# Designing a nanobody against a bacterial PIN-family toxin

The target is a bacterial toxin-antitoxin system toxin component of the PIN family.

Target sequence: MPRSAVVDTSVLVSAFLFPNSVPGRVLALADQGVYALHFSPIILEEFSRSLRNPRLIKTYPYTEESVNQWLDDLHKIGSLFLKPLAELDPVCRDPDDDHVIAAALAVEADTIVTGDKDLLVLAQYQQIRILTARDFLDEIE

Starting nanobody, numbered sequentially along the chain: QVQLQESGGGLVQAGGSLRLSCAASGSSFGYLILGWYRQAPGKQREFVAISFGKRTDYAGSVKGRFTISRDNAKNTVYLQMNSLEPEDTAVYYCNVPPGAKQYWGQGTQVTVSA

Predicted structure:
């Protein structure tokens, strides 16, 4: 059975901005079919919203069109969970991160891949391990 | 932050059509991933249609009858509903699905009579 993961906004932003980085490599392995990649519309909305940060716009040469094309390409390599997510009792110190856990539960992923310290501090939720992109890459390569 | 307001619901006979609108306010509309969801009495909210990037997706029960579209100049997303059936009766919401409660609109009632 292949590994399965939800990849959060932090990993997506890093992969978009830095395709040759560890986050970029993690997405490339999903494209190669090494593991099953999942995300929710909330994760993709956060990704899109994060890229409207003026510091990023000033620093990196991306456009609304390039973001939309990259989102379309993501749909080709991973699965978007479209059903409403369950509301969890509070889990994370930052409750805005609970939706990542809800998505992982809904798709029955074995892993959450994240750079977010509020998620990483949990280390695990039920059967779901919470790993950095580096640690996940080390397990699946 | 984005504020969403649904409109265009009403009473219609089976086989009829309605067009729902979702007006967004805020500076971020061009990157938004907007969906339409619905909730019938006594049932859980369910996915209807979503627009993201250059793609649209639909629930199987509405595919071919409903069309999502957007007008970025007006900050508005539409749901064109054709060939309506009594089973389409529900409150229709636009939003990105929660987790996050704060992005649900108030909804608009669609009632389809036999």
């Amino acid at each position: 059975m292949p590994r399965s993961a939800v990849v959060d906004t932090s990993v997506l932003v890093s992969a978009f901005l830095f395709p040759n980085s560890v986050p970029g490599r993690v997405l490339a392995l999903a494209d190669q079919g090494v593991y099953a990649l999942h995300f929710s519309p909330i994760i993709l909305e956060e990704f899109s919203r994060s890229l409207r940060n003026p510091r990023l716009i000033k620093t990196y040469p991306y456009t609304e069109e390039s973001v939309n094309q990259w989102l379309d390409d993501l749909h080709k390599i991973g699965s978007l969970f479209l059903k409403p997510l369950a509301e969890l009792d509070p889990v994370c110190r930052d409750p805005d991160d609970d939706h990542v856990i809800a998505a992982a539960l809904a798709v029955e992923a074995d892993t959450i891949v994240t750079g977010d310290k509020d998620l990483l501090v949990l280390a695990q939720y039920q059967q779901i391990r919470i790993l950095t992109a580096r640690d996940f890459l080390d397990e699946i390569e | 932050q984005v504020q969403l307001q649904e409109s265009g619901g009403g009473l219609v006979q089976a086989g009829g059509s309605l067009r729902l609108s979702c007006a967004a306010s805020g500076s971020s509309f061009g990157y938004l991933i907007l969906g339409w969801y619905r909730q019938a009495p006594g049932k859980q909210r369910e996915f209807v249609a979503i627009s993201f990037g250059k793609r649209t997706d639909y629930a199987g029960s509405v595919k071919g009858r409903f069309t999502i579209s957007r007008d970025n100049a007006k900050n508005t997303v539409y749901l064109q509903m054709n060939s309506l059936e009594p089973e389409d009766t529900a409150v229709y919401y636009c939003n990105v699905p929660p987790g996050a409660k704060q992005y649900w609109g108030q909804g608009t009632q669609v009632t389809v009579s036999a």

Nothing here was measured: every structure and every effect on binding is a computed prediction.

## CDR2, CDR3 and the target's helices

Is complex formation favoured or disfavoured by K54R+P98D? Strongly favoured, the prediction says. In the binder's CDR2, K54 offers just a hydrogen bond to target Q69. Arginine keeps that bond, lies against target N68 and D72, and forms salt bridges with E65 and D72. In CDR3, P98 only grazes target I42 and L85, whereas aspartate pairs with target R49.

The pose also shifts. Binder L32 settles against target L44 and S48, with a backbone hydrogen bond to E45, while binder S28 and Y31 give up contacts with target R52 and S48, respectively. Both new charges suit their surroundings, but neither can take the credit alone. The pair is carried forward as the baseline.

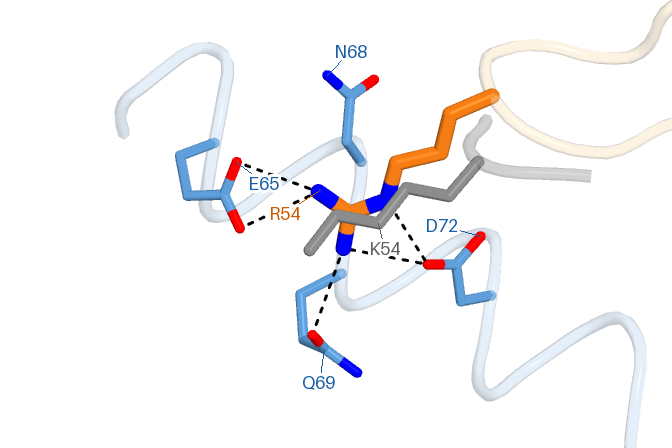
K54R beside target E65, N68, Q69 and D72, with the old side chain in gray, the new one in orange and target residues in blue. Only one of the repeated predictions is pictured each time, with dashes for its possible hydrogen bonds; the description keeps to bonds found in a majority of the models.

Might the I33M+I50S variant be expected to bind more poorly? Yes, far more poorly. In the baseline's CDR1, I33 rests on target P41 and L44 and hydrogen-bonds to E45 through its backbone, while I50 in CDR2 touches target L82. The variant cannot be placed reliably on the target. Trading branched hydrophobic side chains for a flexible methionine and a small polar serine may loosen the fit, though either could be responsible.

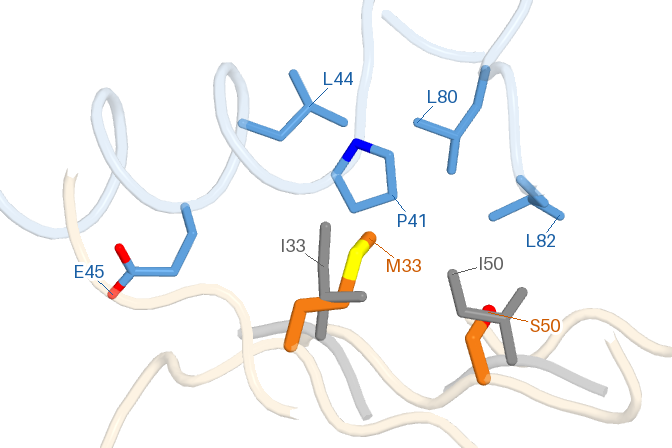
I33M+I50S with target P41, L44, E45, L80 and L82.

Any binding penalty from P97N? Yes, a large one is predicted. This CDR3 proline sits against target P41, I42 and E45, and asparagine holds on to I42 alone. The binder moves, picking up contacts through I33, Y37 and I50, but its L32 comes away from target L44, E45 and S48. The proline ring probably supplies both a compact nonpolar surface and a constraint on the loop's shape.

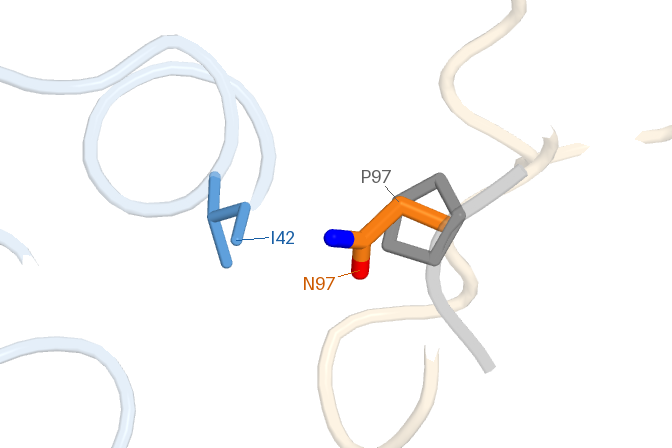
P97N near target I42, with the old binder laid onto the new pose.

## CDR1 and the surface around target E45

Does Y31D bring about stronger binding than the baseline? No, predicted binding weakens. Binder Y31 leans on target E45, and aspartate swaps that for a salt bridge with target R52. Next door, binder L32 loses its packing against target L44 and L71, and I33 loses its backbone bond to E45. The new charge pair apparently cannot make up for unsettling the rest of CDR1.

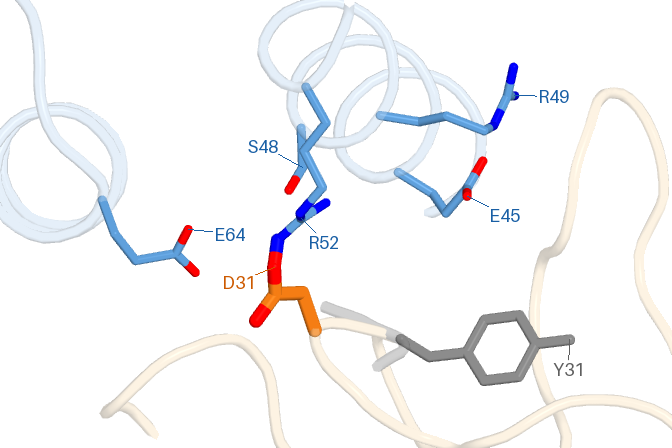
Y31D among target E45, S48, R49, R52 and E64.

Is complex formation helped or hindered by I33V+R54G? Neither; the prediction is about unchanged. Valine at binder position 33 preserves the backbone bond to target E45 but no longer packs against P41 and L44. Glycine at 54 gives up all of arginine's contacts, including the salt bridges to target E65 and D72.

The contacts do not explain why so much can go at so little cost. They do suggest that R54 is dispensable, at least alongside V33. The baseline keeps I33 and R54.

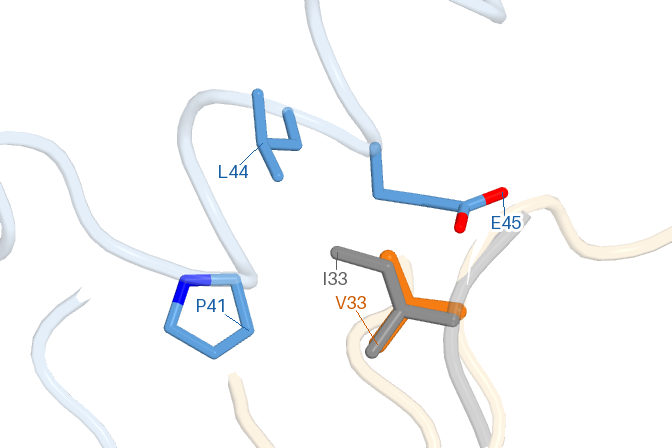
The I33V replacement beside target P41, L44 and E45.

Should we expect I33P to bind more poorly? Yes, much poorer binding is expected. Proline still touches target P41 and lies against E45, but the L44 contact and the backbone bond to E45 are gone. Binder L32 also lets go of the target, while Y31 finds target S48, E64 and V67. Proline has no backbone NH to donate, which plausibly breaks the attachment that isoleucine and valine both maintain.

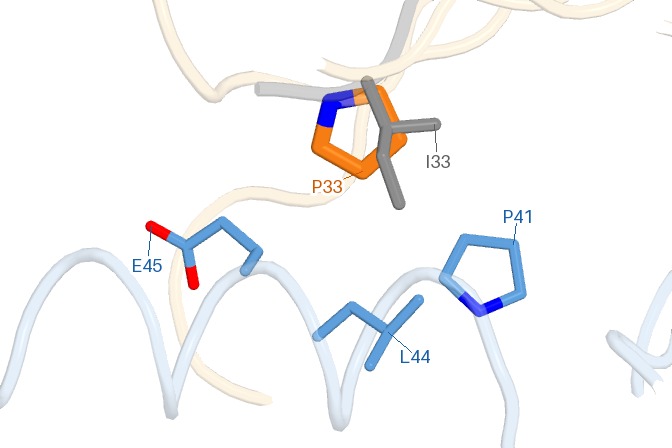
I33P with target P41, L44 and E45.

Is there a binding penalty from I33Y? Yes, the computed penalty is heavy. Of the binder isoleucine's partners on the target, tyrosine retains only P41, losing L44 and the backbone bond to E45. Tyrosine does have a backbone NH, so the likely trouble is bulk: its ring may hold the main chain too far from the target.

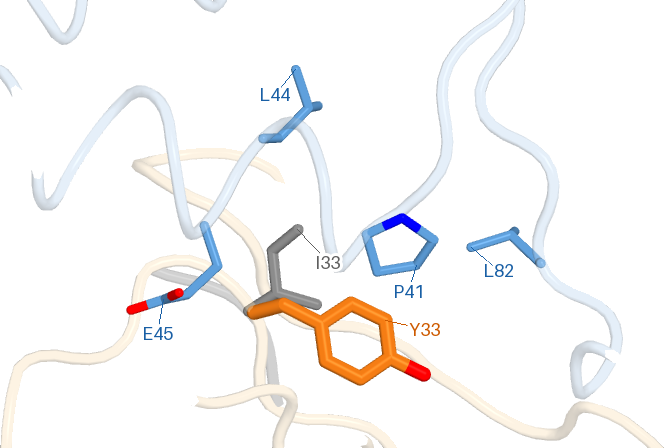
I33Y near target P41, L44, E45 and L82.

Does P97K make for stronger binding than the baseline? No, predicted binding falls sharply. Proline's fit against target P41, I42 and E45 gives way to a model with no trustworthy binding position. A lysine in CDR3 might seem a good partner for that glutamate, but as with asparagine, losing the compact, rigid ring seems to matter more.

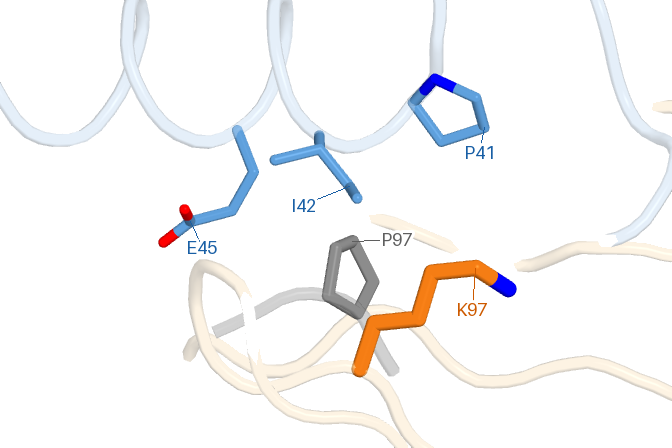
P97K beside target P41, I42 and E45.

Does L32G favour or disfavour complex formation? It is predicted to disfavour it heavily. Binder L32 nestles among target L44, S48 and L71 and bonds to E45 through its backbone, while glycine makes no lasting contact. Binder Y31 gains packing on target R52, and I33 on E45, but I33 loses its backbone bond and binder D98 ends up near the like-charged E45. The leucine appears to anchor CDR1 so that its backbone can meet that glutamate.

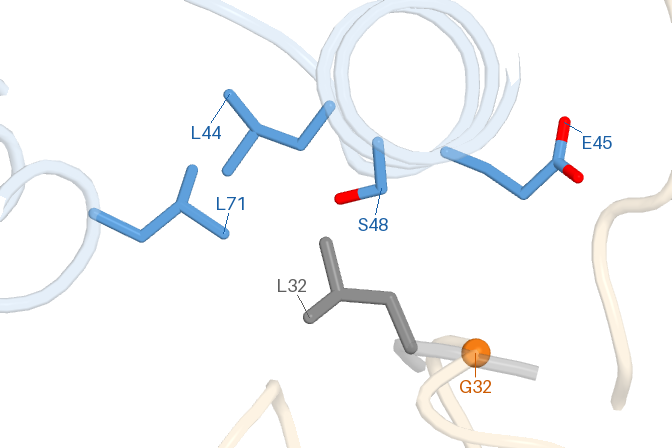
L32G with target L44, E45, S48 and L71.

## The CDR2 and CDR3 surfaces

Might R54Y+P97R be expected to bind more poorly? Yes, and by a wide margin. The baseline has R54 on the acidic target patch around E65 and D72, and P97 on target P41, I42 and E45. With both replaced, no dependable pose emerges. Position 97 is the likelier culprit, given how asparagine and lysine fare there, but a bulky tyrosine at 54 could contribute.

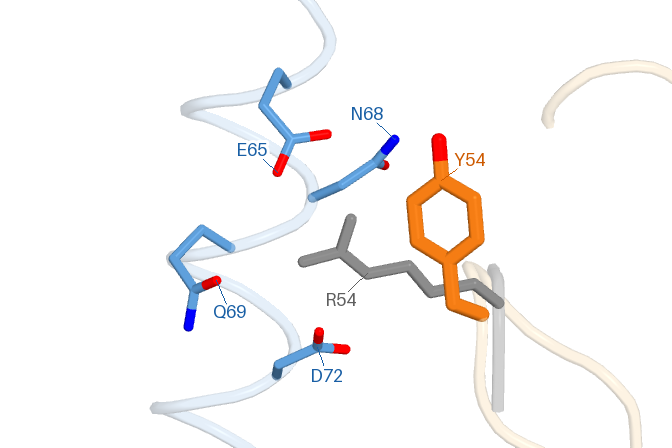
R54Y near target E65, N68, Q69 and D72, with the variant laid onto the earlier design's pose.

Any cost to binding from I50F? Yes, a steep one in the prediction. Where binder I50 touches only target L82, phenylalanine reaches P41 and L80 as well. Other contacts rearrange, with binder F52 meeting target S48 and Y31 meeting target R52, and binder L32 loses its hold on L44, E45 and S48. The larger ring seems to buy local contact at the price of dislodging CDR1.

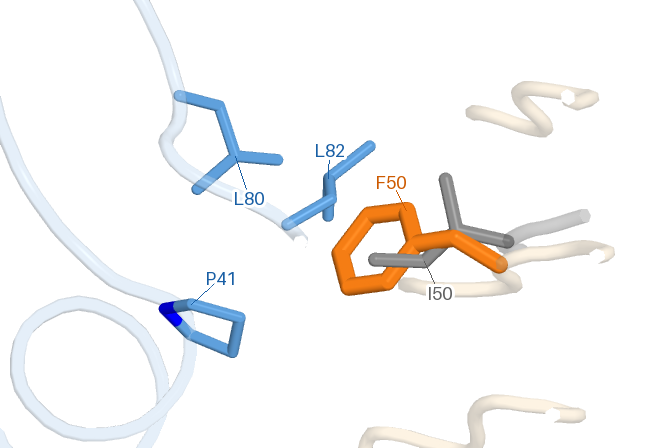
I50F against target P41, L80 and L82.

Does Y31R+P97W strengthen binding over the baseline? No, modelled binding is far weaker. The replacements remove the binder tyrosine lying on target E45 and the proline that meets P41, I42 and E45, and the variant finds no convincing placement. Tryptophan's failure would fit a site that needs proline's shape as well as nonpolar surface, but this round cannot separate it from the arginine.

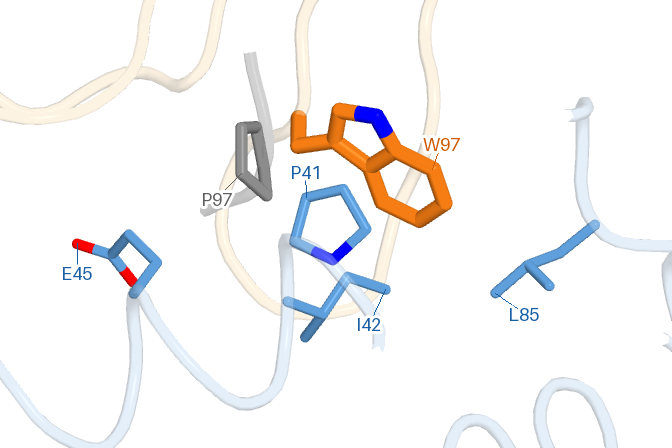
The P97W replacement near target P41, I42, E45 and L85.

Is complex formation favoured or disfavoured by A100K? Favoured, according to the prediction. Alanine at this CDR3 position reaches only target D96, while lysine extends along E46, D96 and H99. The modelled contacts are packing rather than salt bridges, so the benefit probably comes from added reach, perhaps helped by a positive charge in acidic surroundings. A100K joins the baseline.

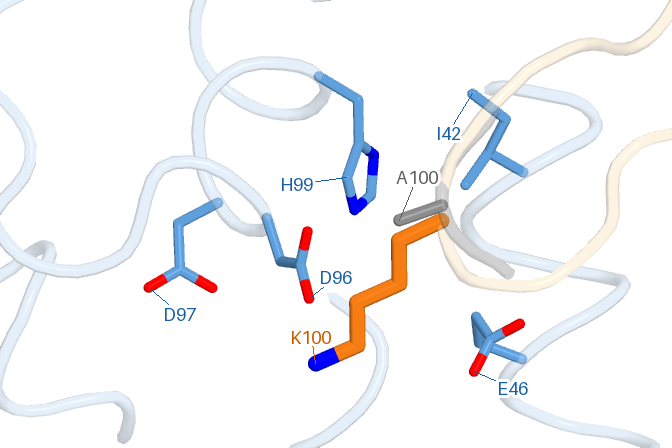
A100K among target I42, E46, D96, D97 and H99.

Might the I50E variant bind the target more poorly? Yes, far poorer binding is expected. The binder's isoleucine makes a hydrophobic contact with target L82, and with glutamate in its place the complex has no credible pose. A charge pressed against leucine would have to shed water without gaining a partner, which is a likely reason.

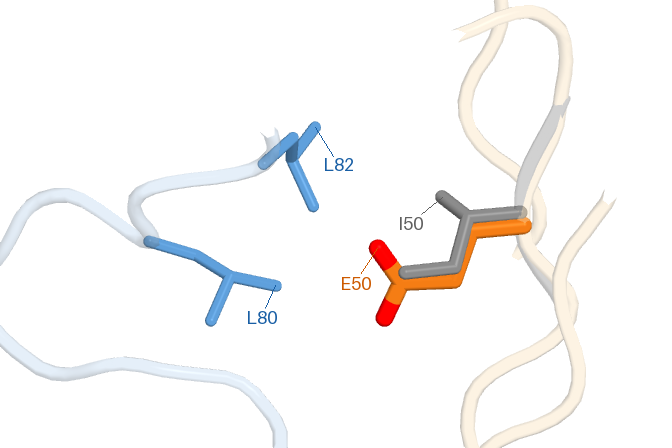
I50E beside target L80 and L82.

## The hydrophobic patch around target L44

Any binding penalty from F52W? None; the prediction is a bonus. In the current baseline, this CDR2 phenylalanine lies against target L44, L71 and H75. Tryptophan keeps L44 and H75 and exchanges L71 for L80. Nearby, binder R54 gains packing on target D72 and R55 a hydrogen bond to H75, though binder L32 stops packing on E45. The broader ring seems to fill this site better and settle the rest of CDR2. F52W is carried forward.

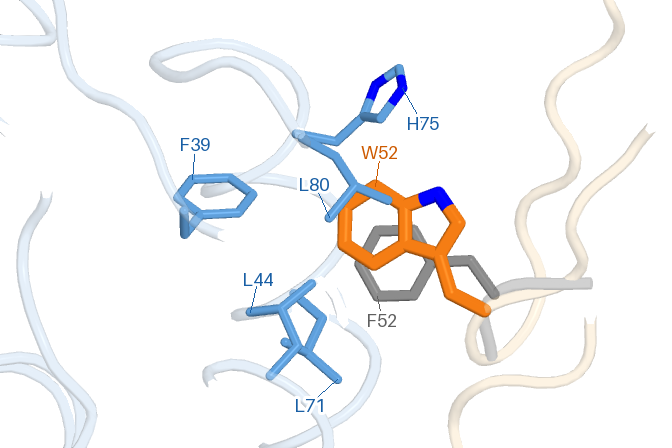
F52W with target F39, L44, L71, H75 and L80.

Does Y31L+I50V bring about stronger binding than this baseline? No, binding is predicted to weaken. Leucine at binder position 31 only brushes target E45, which tyrosine packs against, while valine at 50 keeps the contact with target L82. Binder L32 trades packing on target L71 for E45, Q102 loses its hydrogen bond to the backbone of target L85, and D98 draws near the like-charged E45. Losing the tyrosine may be the main cost, but neither replacement is tested alone.

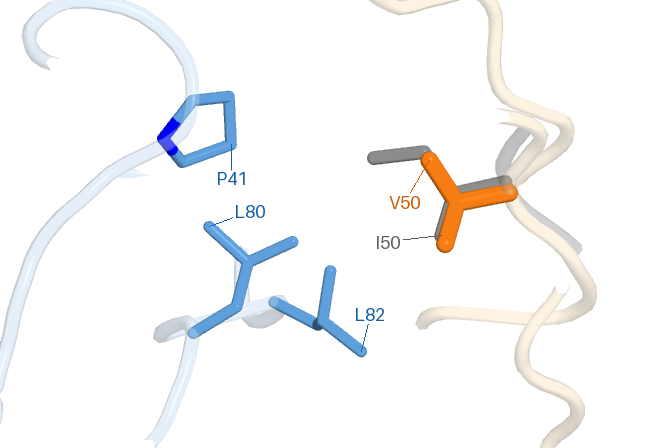
The I50V replacement near target P41, L80 and L82.

With K100 and W52 now in place, is complex formation helped or hindered by L32G? Greatly hindered, in the prediction. Glycine again forfeits leucine's contacts with target L44, E45, S48 and L71. Binder I33 loses its backbone bond to E45, and D98 sits close to that glutamate. A new salt bridge from binder K100 to target D97 does not compensate, suggesting that the gains elsewhere still depend on the CDR1 anchor.

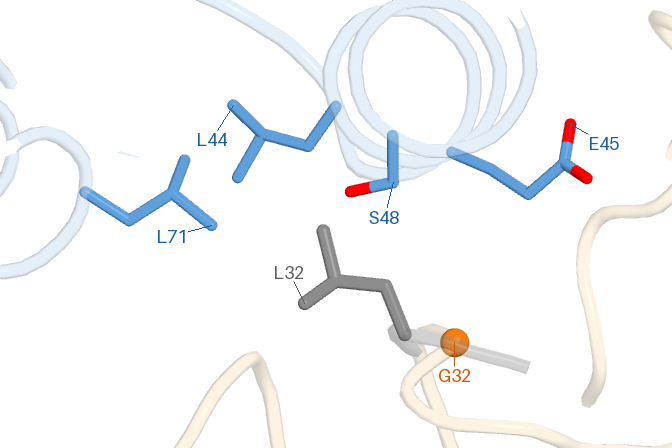
L32G in the updated baseline, with target L44, E45, S48 and L71.

## What this target wants

The best design carries F52W+K54R+P98D+A100K. It is predicted to bind far better than the starting nanobody, with a confidently modelled interface.

Its sequence: QVQLQESGGGLVQAGGSLRLSCAASGSSFGYLILGWYRQAPGKQREFVAISWGRRTDYAGSVKGRFTISRDNAKNTVYLQMNSLEPEDTAVYYCNVPDGKKQYWGQGTQVTVSA

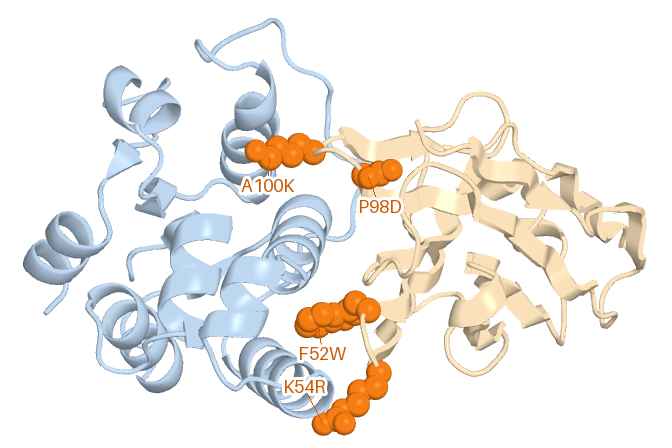
The whole final complex, with the target in pale blue, the binder in pale orange and side chains that differ from the start as orange spheres.

The predictions favour a CDR1 held closely against the target helix bearing L44, E45 and S48. That means leucine at binder position 32 and a modest branched side chain at 33, with both backbones hydrogen-bonded to E45. Tyrosine is preferred at 31. In CDR3, they favour proline at 97 against target P41 and I42, since every variant lacking it fares far worse.

In CDR2, the preferred residues are a medium-sized aliphatic at 50, facing target L82, and tryptophan at 52, spanning target L44, H75 and L80. Binder R55 adds contact with target D72 and H75, and framework residues Y37, R45, F47 and W104 cover target L82 and P84, though none of these is varied.

Around that core, the predictions favour lysine at binder position 100, near target E46 and D96. Aspartate at 98 and arginine at 54 match target R49 and the E65/D72 patch, but they are introduced only together, and the arginine appears expendable.

The replacements to avoid are glycine at 32, proline or a bulky ring at 33, and a charge or an aromatic ring at 50. A new salt bridge or extra packing does not pay off in these predictions when it pulls CDR1 away from the target.